Client: How does a small protein grip a surface where greasy leucines and a tryptophan sit beside charged arginines and the exposed backbone of loops? That is the problem posed by this site on a glycosyltransferase family 9 protein from Pseudomonadota.

The target sequence is: MKILIIAPSWIGDCIMTQPLLRRLHARHGTGCVIDVFAPAWSQAVFARMPEVNEILPNPFAHGALRLRERWRVGRELGQRGYEQVIVLPGSLKSALIAAATGIKQR

The starting design, a 92-residue minibinder, is: MKFKRLSPEELDKFFEVFFEIDEKYDEKFDKAEEEGDEEEQKRILRRILLDLRYAIYEKYGVPEGSRESALAFIEAQPEEKQQAFAQILFGQ

The predicted pose of the binder on its target:
């Protein structure tokens, strides 16, 4: 099972993501691969989590709009073979990226 | 009330509205963020949501103010699009 996580914007929420990642590994077993799409300021948090396979750079500045480019990035993420996407932020900007991937959401 | 499941082509056409939204709001939003004007950022985001909601109401016949109809429209759509539509129709 290959899973894409769209990370929260705030570092405190990023830290609280780790229990979810542990549950996903427990549920799907040794074949579970979890990648995290995260902005620069939170990447260090995910780098310390052994549950995370790869950190994909989110290029968008805090507060940036750029909806067309978010759609393009989502399309590119969708080509990486993920079977599931989990969108942790409750925002349109993040939901747009996920929608563009074409990956079923949970 | 029942709504059709939009085809991939119809969904791509709807989301092309983001090109218009970016053209209309990008410069103002970037200026508001650069100046630290949080109230202007919130106002612009609200206008974006209203523009997107109006497009849905007009194109697909979802009655404004009907939570039941909005949910029915969302549930008809592909799973990977449902959260985006929910953020548009119910987001703040």
């Amino acid at each position: 099972m290959k899973i894409l996580i769209i990370a929260p914007s705030w570092i405190g929420d990023c830290i609280m993501t780790q229990p979810l990642l542990r549950r996903l590994h427990a549920r799907h077993g040794t074949g579970c691969v979890i990648d995290v799409f995260a902005p620069a300021w939170s990447q260090a948090v995910f780098a310390r989590m052994p549950e995370v396979n790869e950190i994909l750079p989110n290029p968008f500045a805090h507060g940036a709009l750029r909806l067309r480019e978010r759609w393009r990035v989502g399309r590119e993420l969708g080509q990486r073979g993920y079977e599931q996407v989990i969108v942790l932020p409750g925002s349109l900007k993040s939901a747009l990226i996920a929608a563009a991937t074409g990956i079923k959401q949970r | 009330m029942k709504f059709k499941r939009l085809s991939p082509e119809e969904l791509d056409k709807f989301f092309e509205v983001f090109f218009e939204i970016d053209e209309k709001y990008d410069e103002k939003f970037d200026k508001a963020e650069e100046e630290g004007d949080e109230e202007e950022q919130k106002r612009i985001l609200r206008r974006i949501l209203l523009d997107l909601r109006y497009a849905i109401y007009e194109k697909y016949g979802v009655p404004e103010g009907s939570r039941e109809s909005a949910l029915a429209f969302i549930e008809a759509q592909p799973e990977e699009k449902q959260q985006a539509f929910a953020q548009i129709l119910f987001g703040q």

Consultant: Every structure and binding outcome here comes from computation, not experiment. In the starting model, the binder's first helix lies along target L65 to R68, W71 and L96, with help from the second. Its fourth helix meets a patch around target L92, A95 and A99. Each mutant is compared with the running best, initially the starting design.

Client: I'm tempted to drop F19I with Q87E. Would I miss a better predicted binder?

Consultant: No, drop it; predicted binding declines. Binder F19, in the first helix, rests against target R68, and binder Q87, in the fourth, against target S91 and L92. The mutant has no reliable placement, so I can only infer that losing the ring, adding a negative charge, or both are unwelcome.

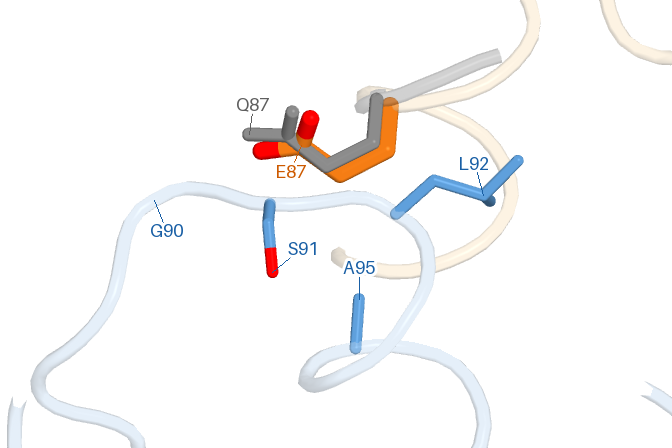
Q87E near target G90, S91, L92 and A95, with the old side chain gray, the new one orange and target residues blue. Each close-up shows one of several predicted models, with close polar atoms joined by dashes; the discussion ignores those that don't recur across predictions.

Client: Does F15W with Q87N sacrifice predicted strength?

Consultant: Yes, a great deal is predicted to be sacrificed. Binder F15, in the first helix, meets target W71 and L96. Tryptophan may crowd that spot, while the shorter asparagine may fall short of target L92. With the mutant's docking uncertain, neither explanation can be checked.

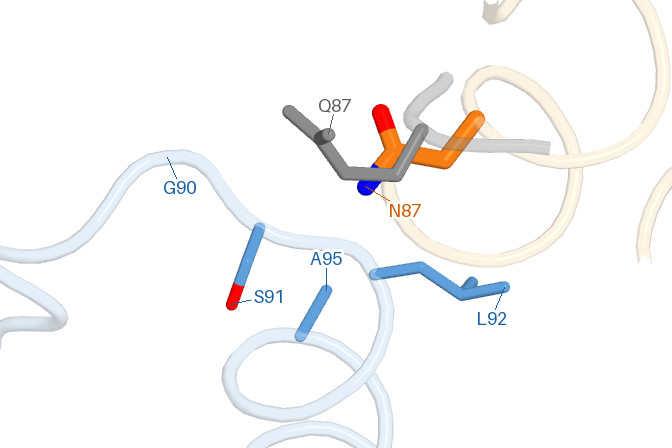
Q87N near target G90, S91, L92 and A95.

Client: Is F19V with D22I bad news in the predictions?

Consultant: Yes, predicted binding suffers badly, and no dependable complex emerges. Binder D22, in the first helix, hydrogen bonds to the backbone of target L67 and R68, which an isoleucine side chain cannot do. Valine also removes the ring lying against target R68, so either could be responsible.

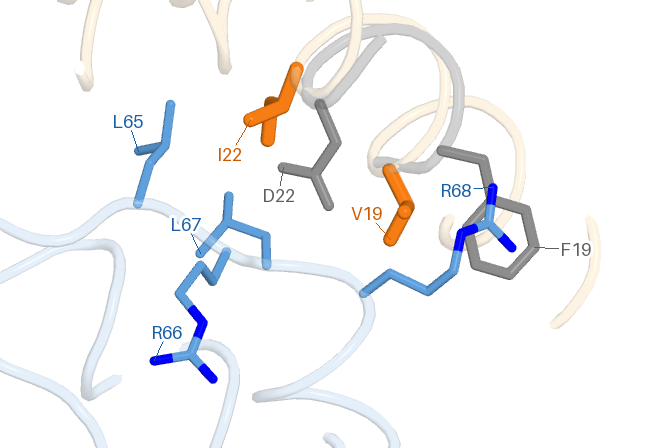
D22I and F19V beside target L65, R66, L67 and R68.

Client: Is F15L with I88N likely to strengthen modelled binding?

Consultant: No, it is predicted to weaken it sharply, leaving the placement unresolved. Leucine offers target W71 and L96 less surface than phenylalanine. In the binder's fourth helix, asparagine puts a polar amide where I88 touches target L92. Both plausibly erode nonpolar contact.

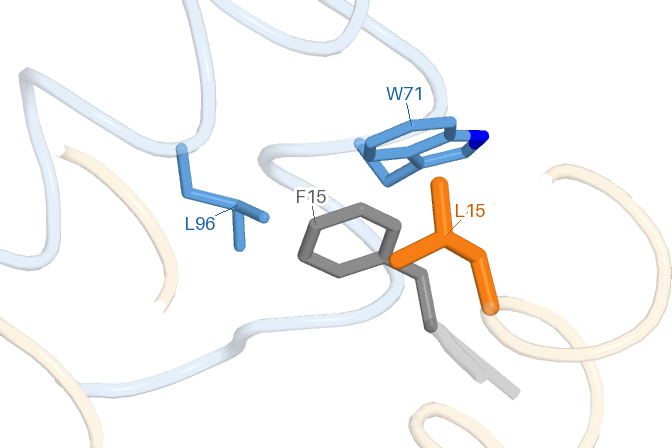
F15L near target W71 and L96.

Client: Claim: the E33W, Q83E mutant and the running best are predicted to bind about equally. True or false?

Consultant: False; the mutant is predicted to bind worse. Binder E33, in the first helix, sits against target G63, and Q83, in the fourth, against target V87. Bulk against a loop or charge beside a valine could be awkward, but the mutant's position is too uncertain to say.

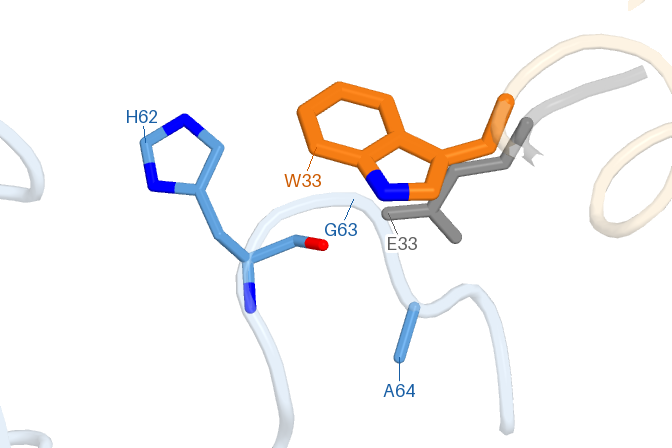
E33W beside target H62, G63 and A64.

Client: Identify the predicted impact of I48Y, K81A and Q83Y together.

Consultant: Predicted strength decreases. Binder I48, in the second helix, touches target L65, while K81, in the fourth, hydrogen bonds to the backbone of target A99. Alanine cannot make that bond, and the tyrosines need more room. Lacking a trustworthy complex, I cannot apportion the blame.

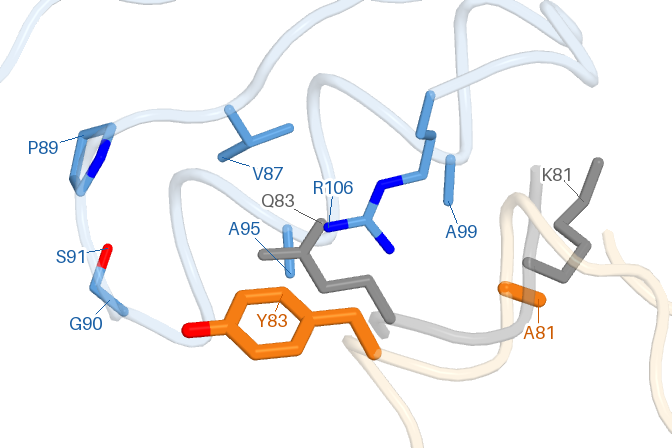
Q83Y and K81A near target V87, A95, A99 and R106.

Client: If I skip F18L with Y25L and L45V, do the predictions say I miss a better binder?

Consultant: No, it is predicted to bind about the same, so the starting design stays. Binder position 18 gives up target L67 and L96, position 25 still only grazes target L65, and position 45 loses its faint contacts. Meanwhile binder F19 reaches target W71, and binder E23 forms a salt bridge with target R68, which may compensate.

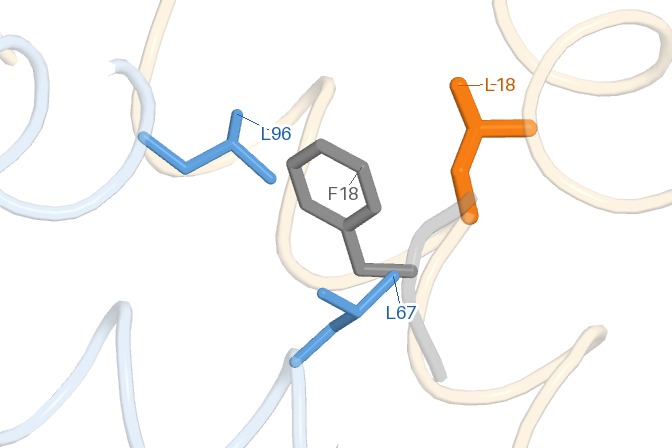
F18L near target L67 and L96.

Client: Does Y25I with I88W cost any computed strength?

Consultant: Yes, computed strength drops, and the docking becomes doubtful. Binder Y25, in the first helix, only brushes target L65, and leucine there was tolerated. I therefore suspect the bulky tryptophan facing target L92, though isoleucine's branching could also strain the helix.

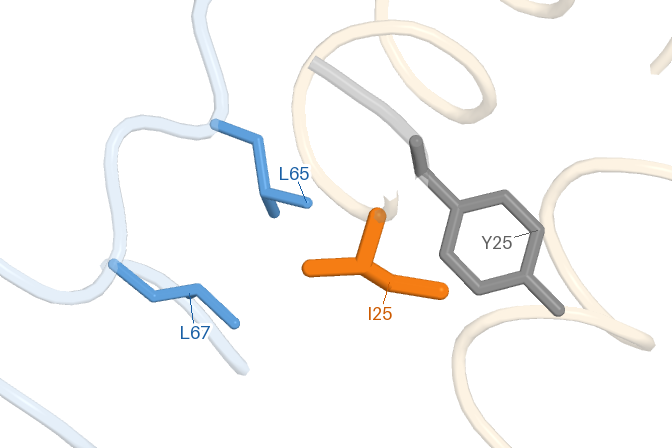
Y25I near target L65 and L67.

Client: Real talk, is E80S with Q87R bad news for predicted binding?

Consultant: No, the prediction is neutral, and the pair is not kept. Binder R87 hydrogen bonds to the backbone of target G90 and S91 and still touches L92, as suits a long hydrogen bond donor. In the same helix, binder S80 loses target I103 but makes a backbone hydrogen bond to target Q105. The contacts rearrange without a net gain.

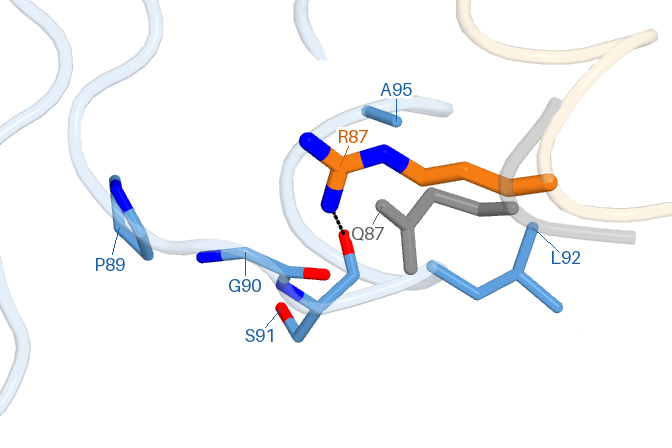
Q87R beside target G90, S91, L92 and A95.

Client: Are E34K, K81F and A84V together likely to strengthen modelled binding?

Consultant: Yes, the prediction improves, and this becomes the running best. Binder F81 trades lysine's hydrogen bond for nonpolar contact with target W71, while still touching A99. Binder V84 offers target A95 a larger greasy side chain, and position 34 stays clear of the target. Binder F19 gains target L67 and W71, and binder E23 pairs with target R68, although binder D22 loses its backbone bonds. Better coverage of the tryptophan is a plausible cause, but no substitution is isolated.

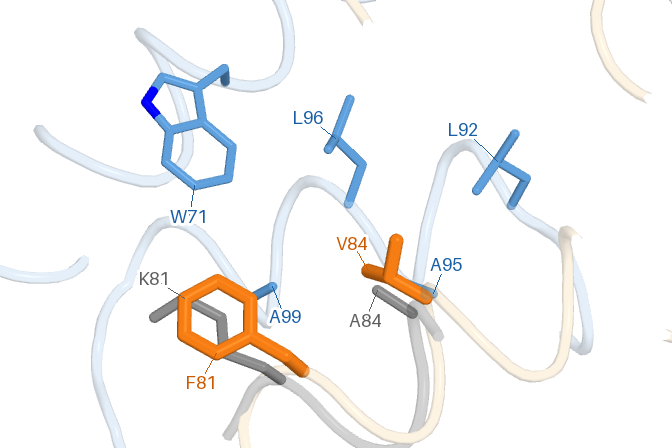
A84V and K81F facing target W71, L92, A95, L96 and A99.

Client: True or false: adding F3Y and F29S leaves predicted binding about equal?

Consultant: False; the mutant is predicted to bind better and is carried forward. Binder position 3, in a loop, has no lasting target contact either way, and serine at 29, in the first helix, largely gives up target L65. However, binder D22 regains its bond to target L67's backbone, while binder E33 and Q41 reach target A64 and G63. Perhaps removing the ring lets that loop settle closer.

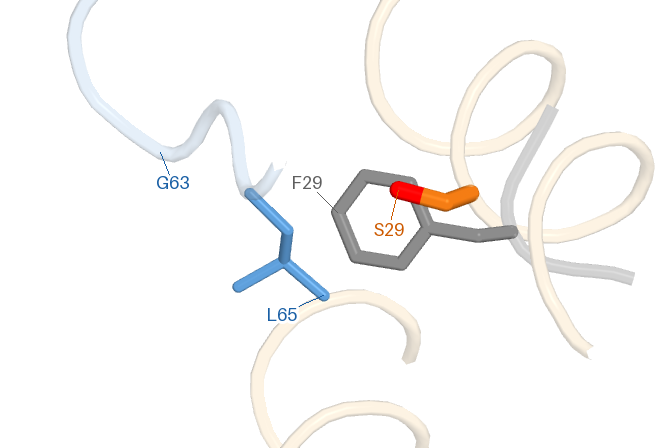
F29S near target G63 and L65.

Client: What is the computed impact of E33G with Q41M?

Consultant: Computed strength decreases. Glycine at binder position 33 loses target A64 and may loosen the helix. Methionine at 41, in the binder's second helix, shifts from target G63 to L65. That greasy pairing apparently does not make up for the lost loop contacts.

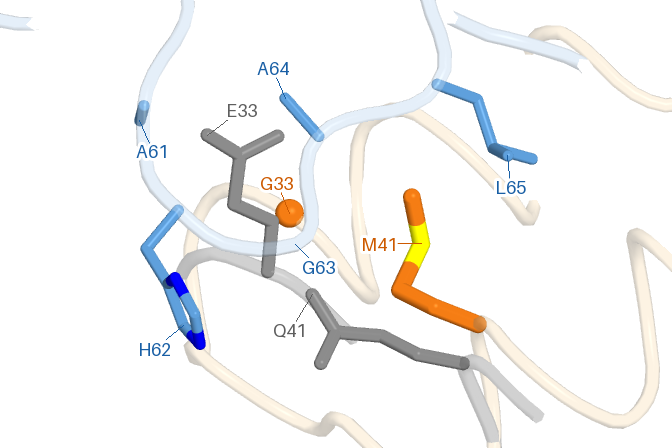
Q41M and E33G beside target H62, G63, A64 and L65.

Client: Would dropping E16Q with E33M and Q41T mean missing a better predicted binder?

Consultant: No, it is predicted to bind about the same and is set aside. Binder M33 keeps target A64 and adds R66, binder T41 moves to target L65, and position 16 makes no lasting contact. Binder D22's bond to target L67 disappears. Beside the glycine mutant, this suggests that position 33 benefits from a flexible side chain, charged or not.

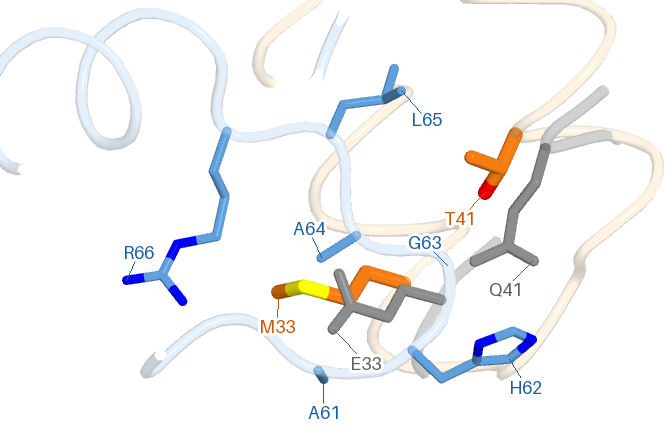
E33M and Q41T beside target G63, A64, L65 and R66.

Client: Do E68A, Q83A and L89F together sacrifice modelled strength?

Consultant: No, modelled strength is preserved, and the running best stands. Binder positions 68 and 89, in the third and fourth helices, stay off the target. Binder Q83 only skims target V87, A95 and R106 here, so alanine has little to lose. Binder D22's bond to target L67 again lapses without evident cost.

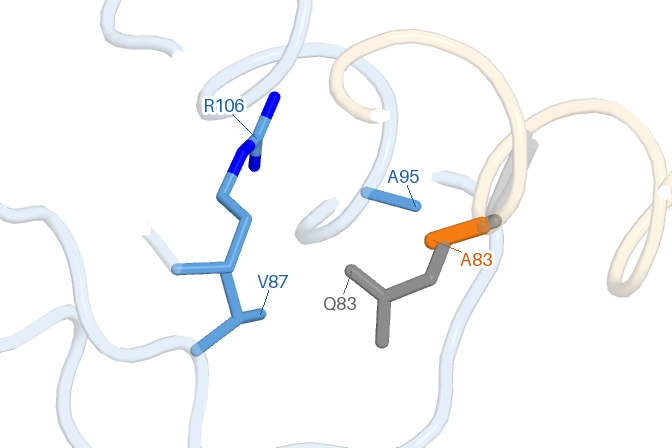
Q83A near target V87, A95 and R106.

Client: Is D22N with E80Q bad news, going by the predictions?

Consultant: Yes, predicted binding suffers. Binder N22 still touches target L67 but loses the hydrogen bond. Binder Q80 shifts to target G102, giving up K104 and a backbone bond to R106. Removing two negative charges near this basic surface may hurt, although serine at 80 was tolerated earlier, alongside Q87R.

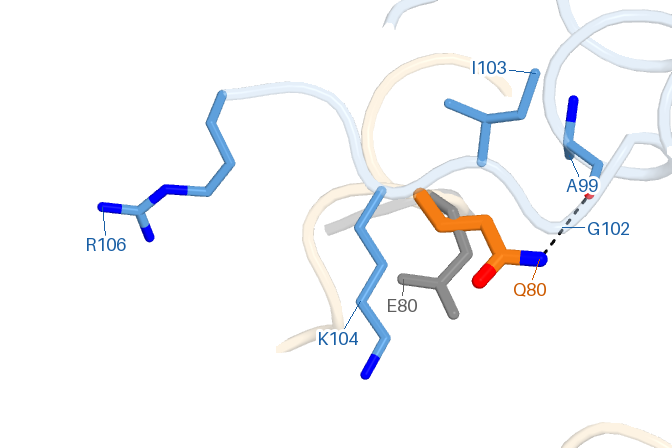
E80Q near target G102, I103, K104 and R106.

Client: Are E23D, E80D and F81E together likely to strengthen computed binding?

Consultant: No, they are predicted to weaken it. Binder D23 keeps the salt bridge to target R68, but the shortened D80 only grazes target K104 and loses the bond to R106. Binder E81 abandons target W71 and A99, a poor nonpolar setting for a charge. New contacts from binder F19 and I48 apparently cannot offset the losses.

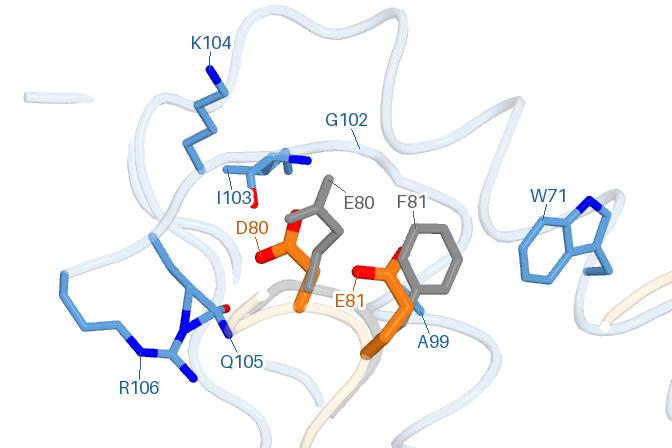
E80D and F81E near target W71, A99, K104 and R106.

Client: Claim: the K13E, F14L mutant matches the running best in predicted binding. True or false?

Consultant: False; it is predicted to bind better and becomes the running best. Neither position, both in the binder's first helix, holds a target contact before or after. Binder D22 gains a bond to target R66's backbone, and D22 and I48 meet target L65, while binder F18 lets go of target L67, L92 and L96. The effect looks indirect, and the contacts do not fully explain it.

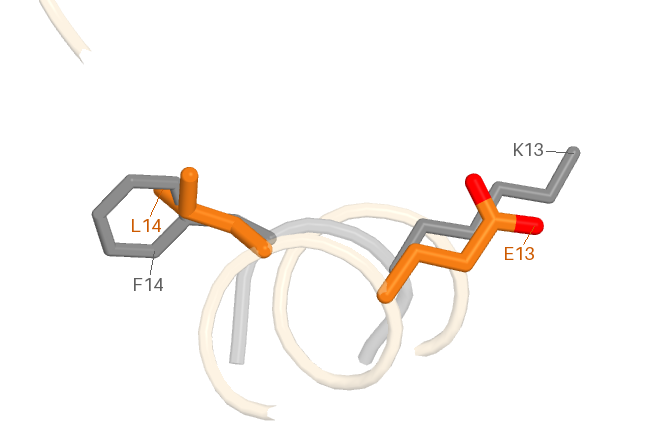
K13E and F14L, with no target residue close enough to be drawn.

Client: Identify the predicted impact of D22F with Q83V.

Consultant: Predicted strength decreases steeply. Binder F22 touches target L67 and L96 but cannot hydrogen bond to the backbone of target R66 and L67. Binder V83 moves from target A95 to Q105. Binder F15 also loses target L96, F19 loses target L67, and E16 loses a salt bridge with target R68. The new ring may be displacing its neighbours.

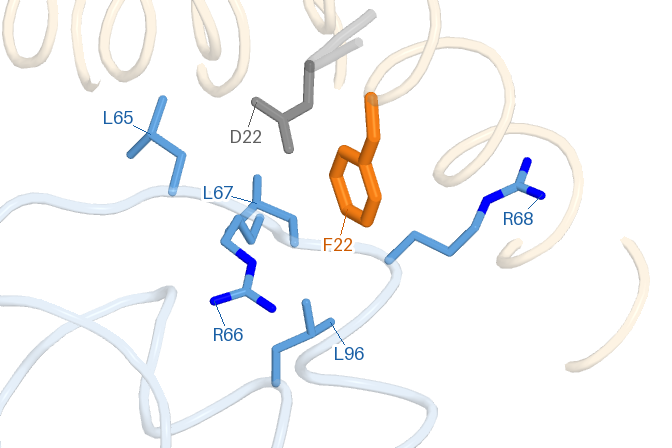
D22F beside target L65, R66, L67, R68 and L96.

Client: Which design comes out best overall?

Consultant: The one carrying F3Y, K13E, F14L, F29S, E34K, K81F and A84V. It is predicted to bind far better than the start, with a confidently modelled interface.

Its sequence is: MKYKRLSPEELDELFEVFFEIDEKYDEKSDKAEKEGDEEEQKRILRRILLDLRYAIYEKYGVPEGSRESALAFIEAQPEEFQQVFAQILFGQ

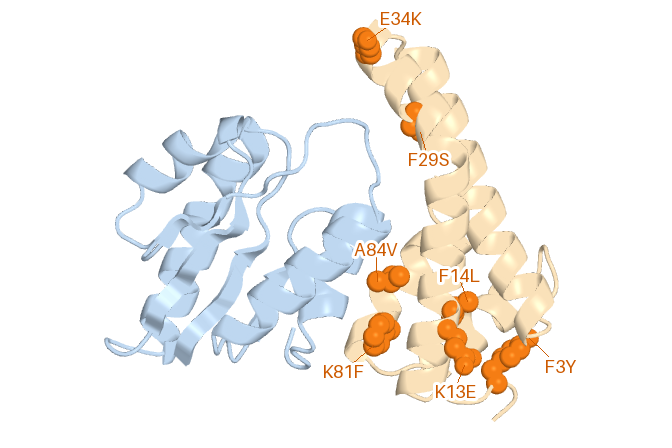
The whole final complex, with the target pale blue, the binder pale orange and side chains that differ from the start as orange spheres.

Client: So what does this target want from a binder?

Consultant: The predictions favor a nonpolar centre with acidic edges, though substitutions always come in groups, so individual preferences are inferences. Binder F15, F19 and F81 surround target W71 with aromatic rings and extend to target L96, L67 and A99. Medium aliphatic side chains suit the rest: binder L45 and I48 against target L65, V84 against A95, and I88 against L92.

At the edges, the predictions favor aspartate at binder position 22, facing the backbone of target R66 and L67. Binder E16 and E23 pair with target R68, and binder E80 with target K104. Position 87 accommodates a long hydrogen bond donor, glutamine or arginine, near target S91.

They argue against replacing binder F15, F19 or D22, putting an acid at 81 or glycine at 33, and making 88 polar or very bulky.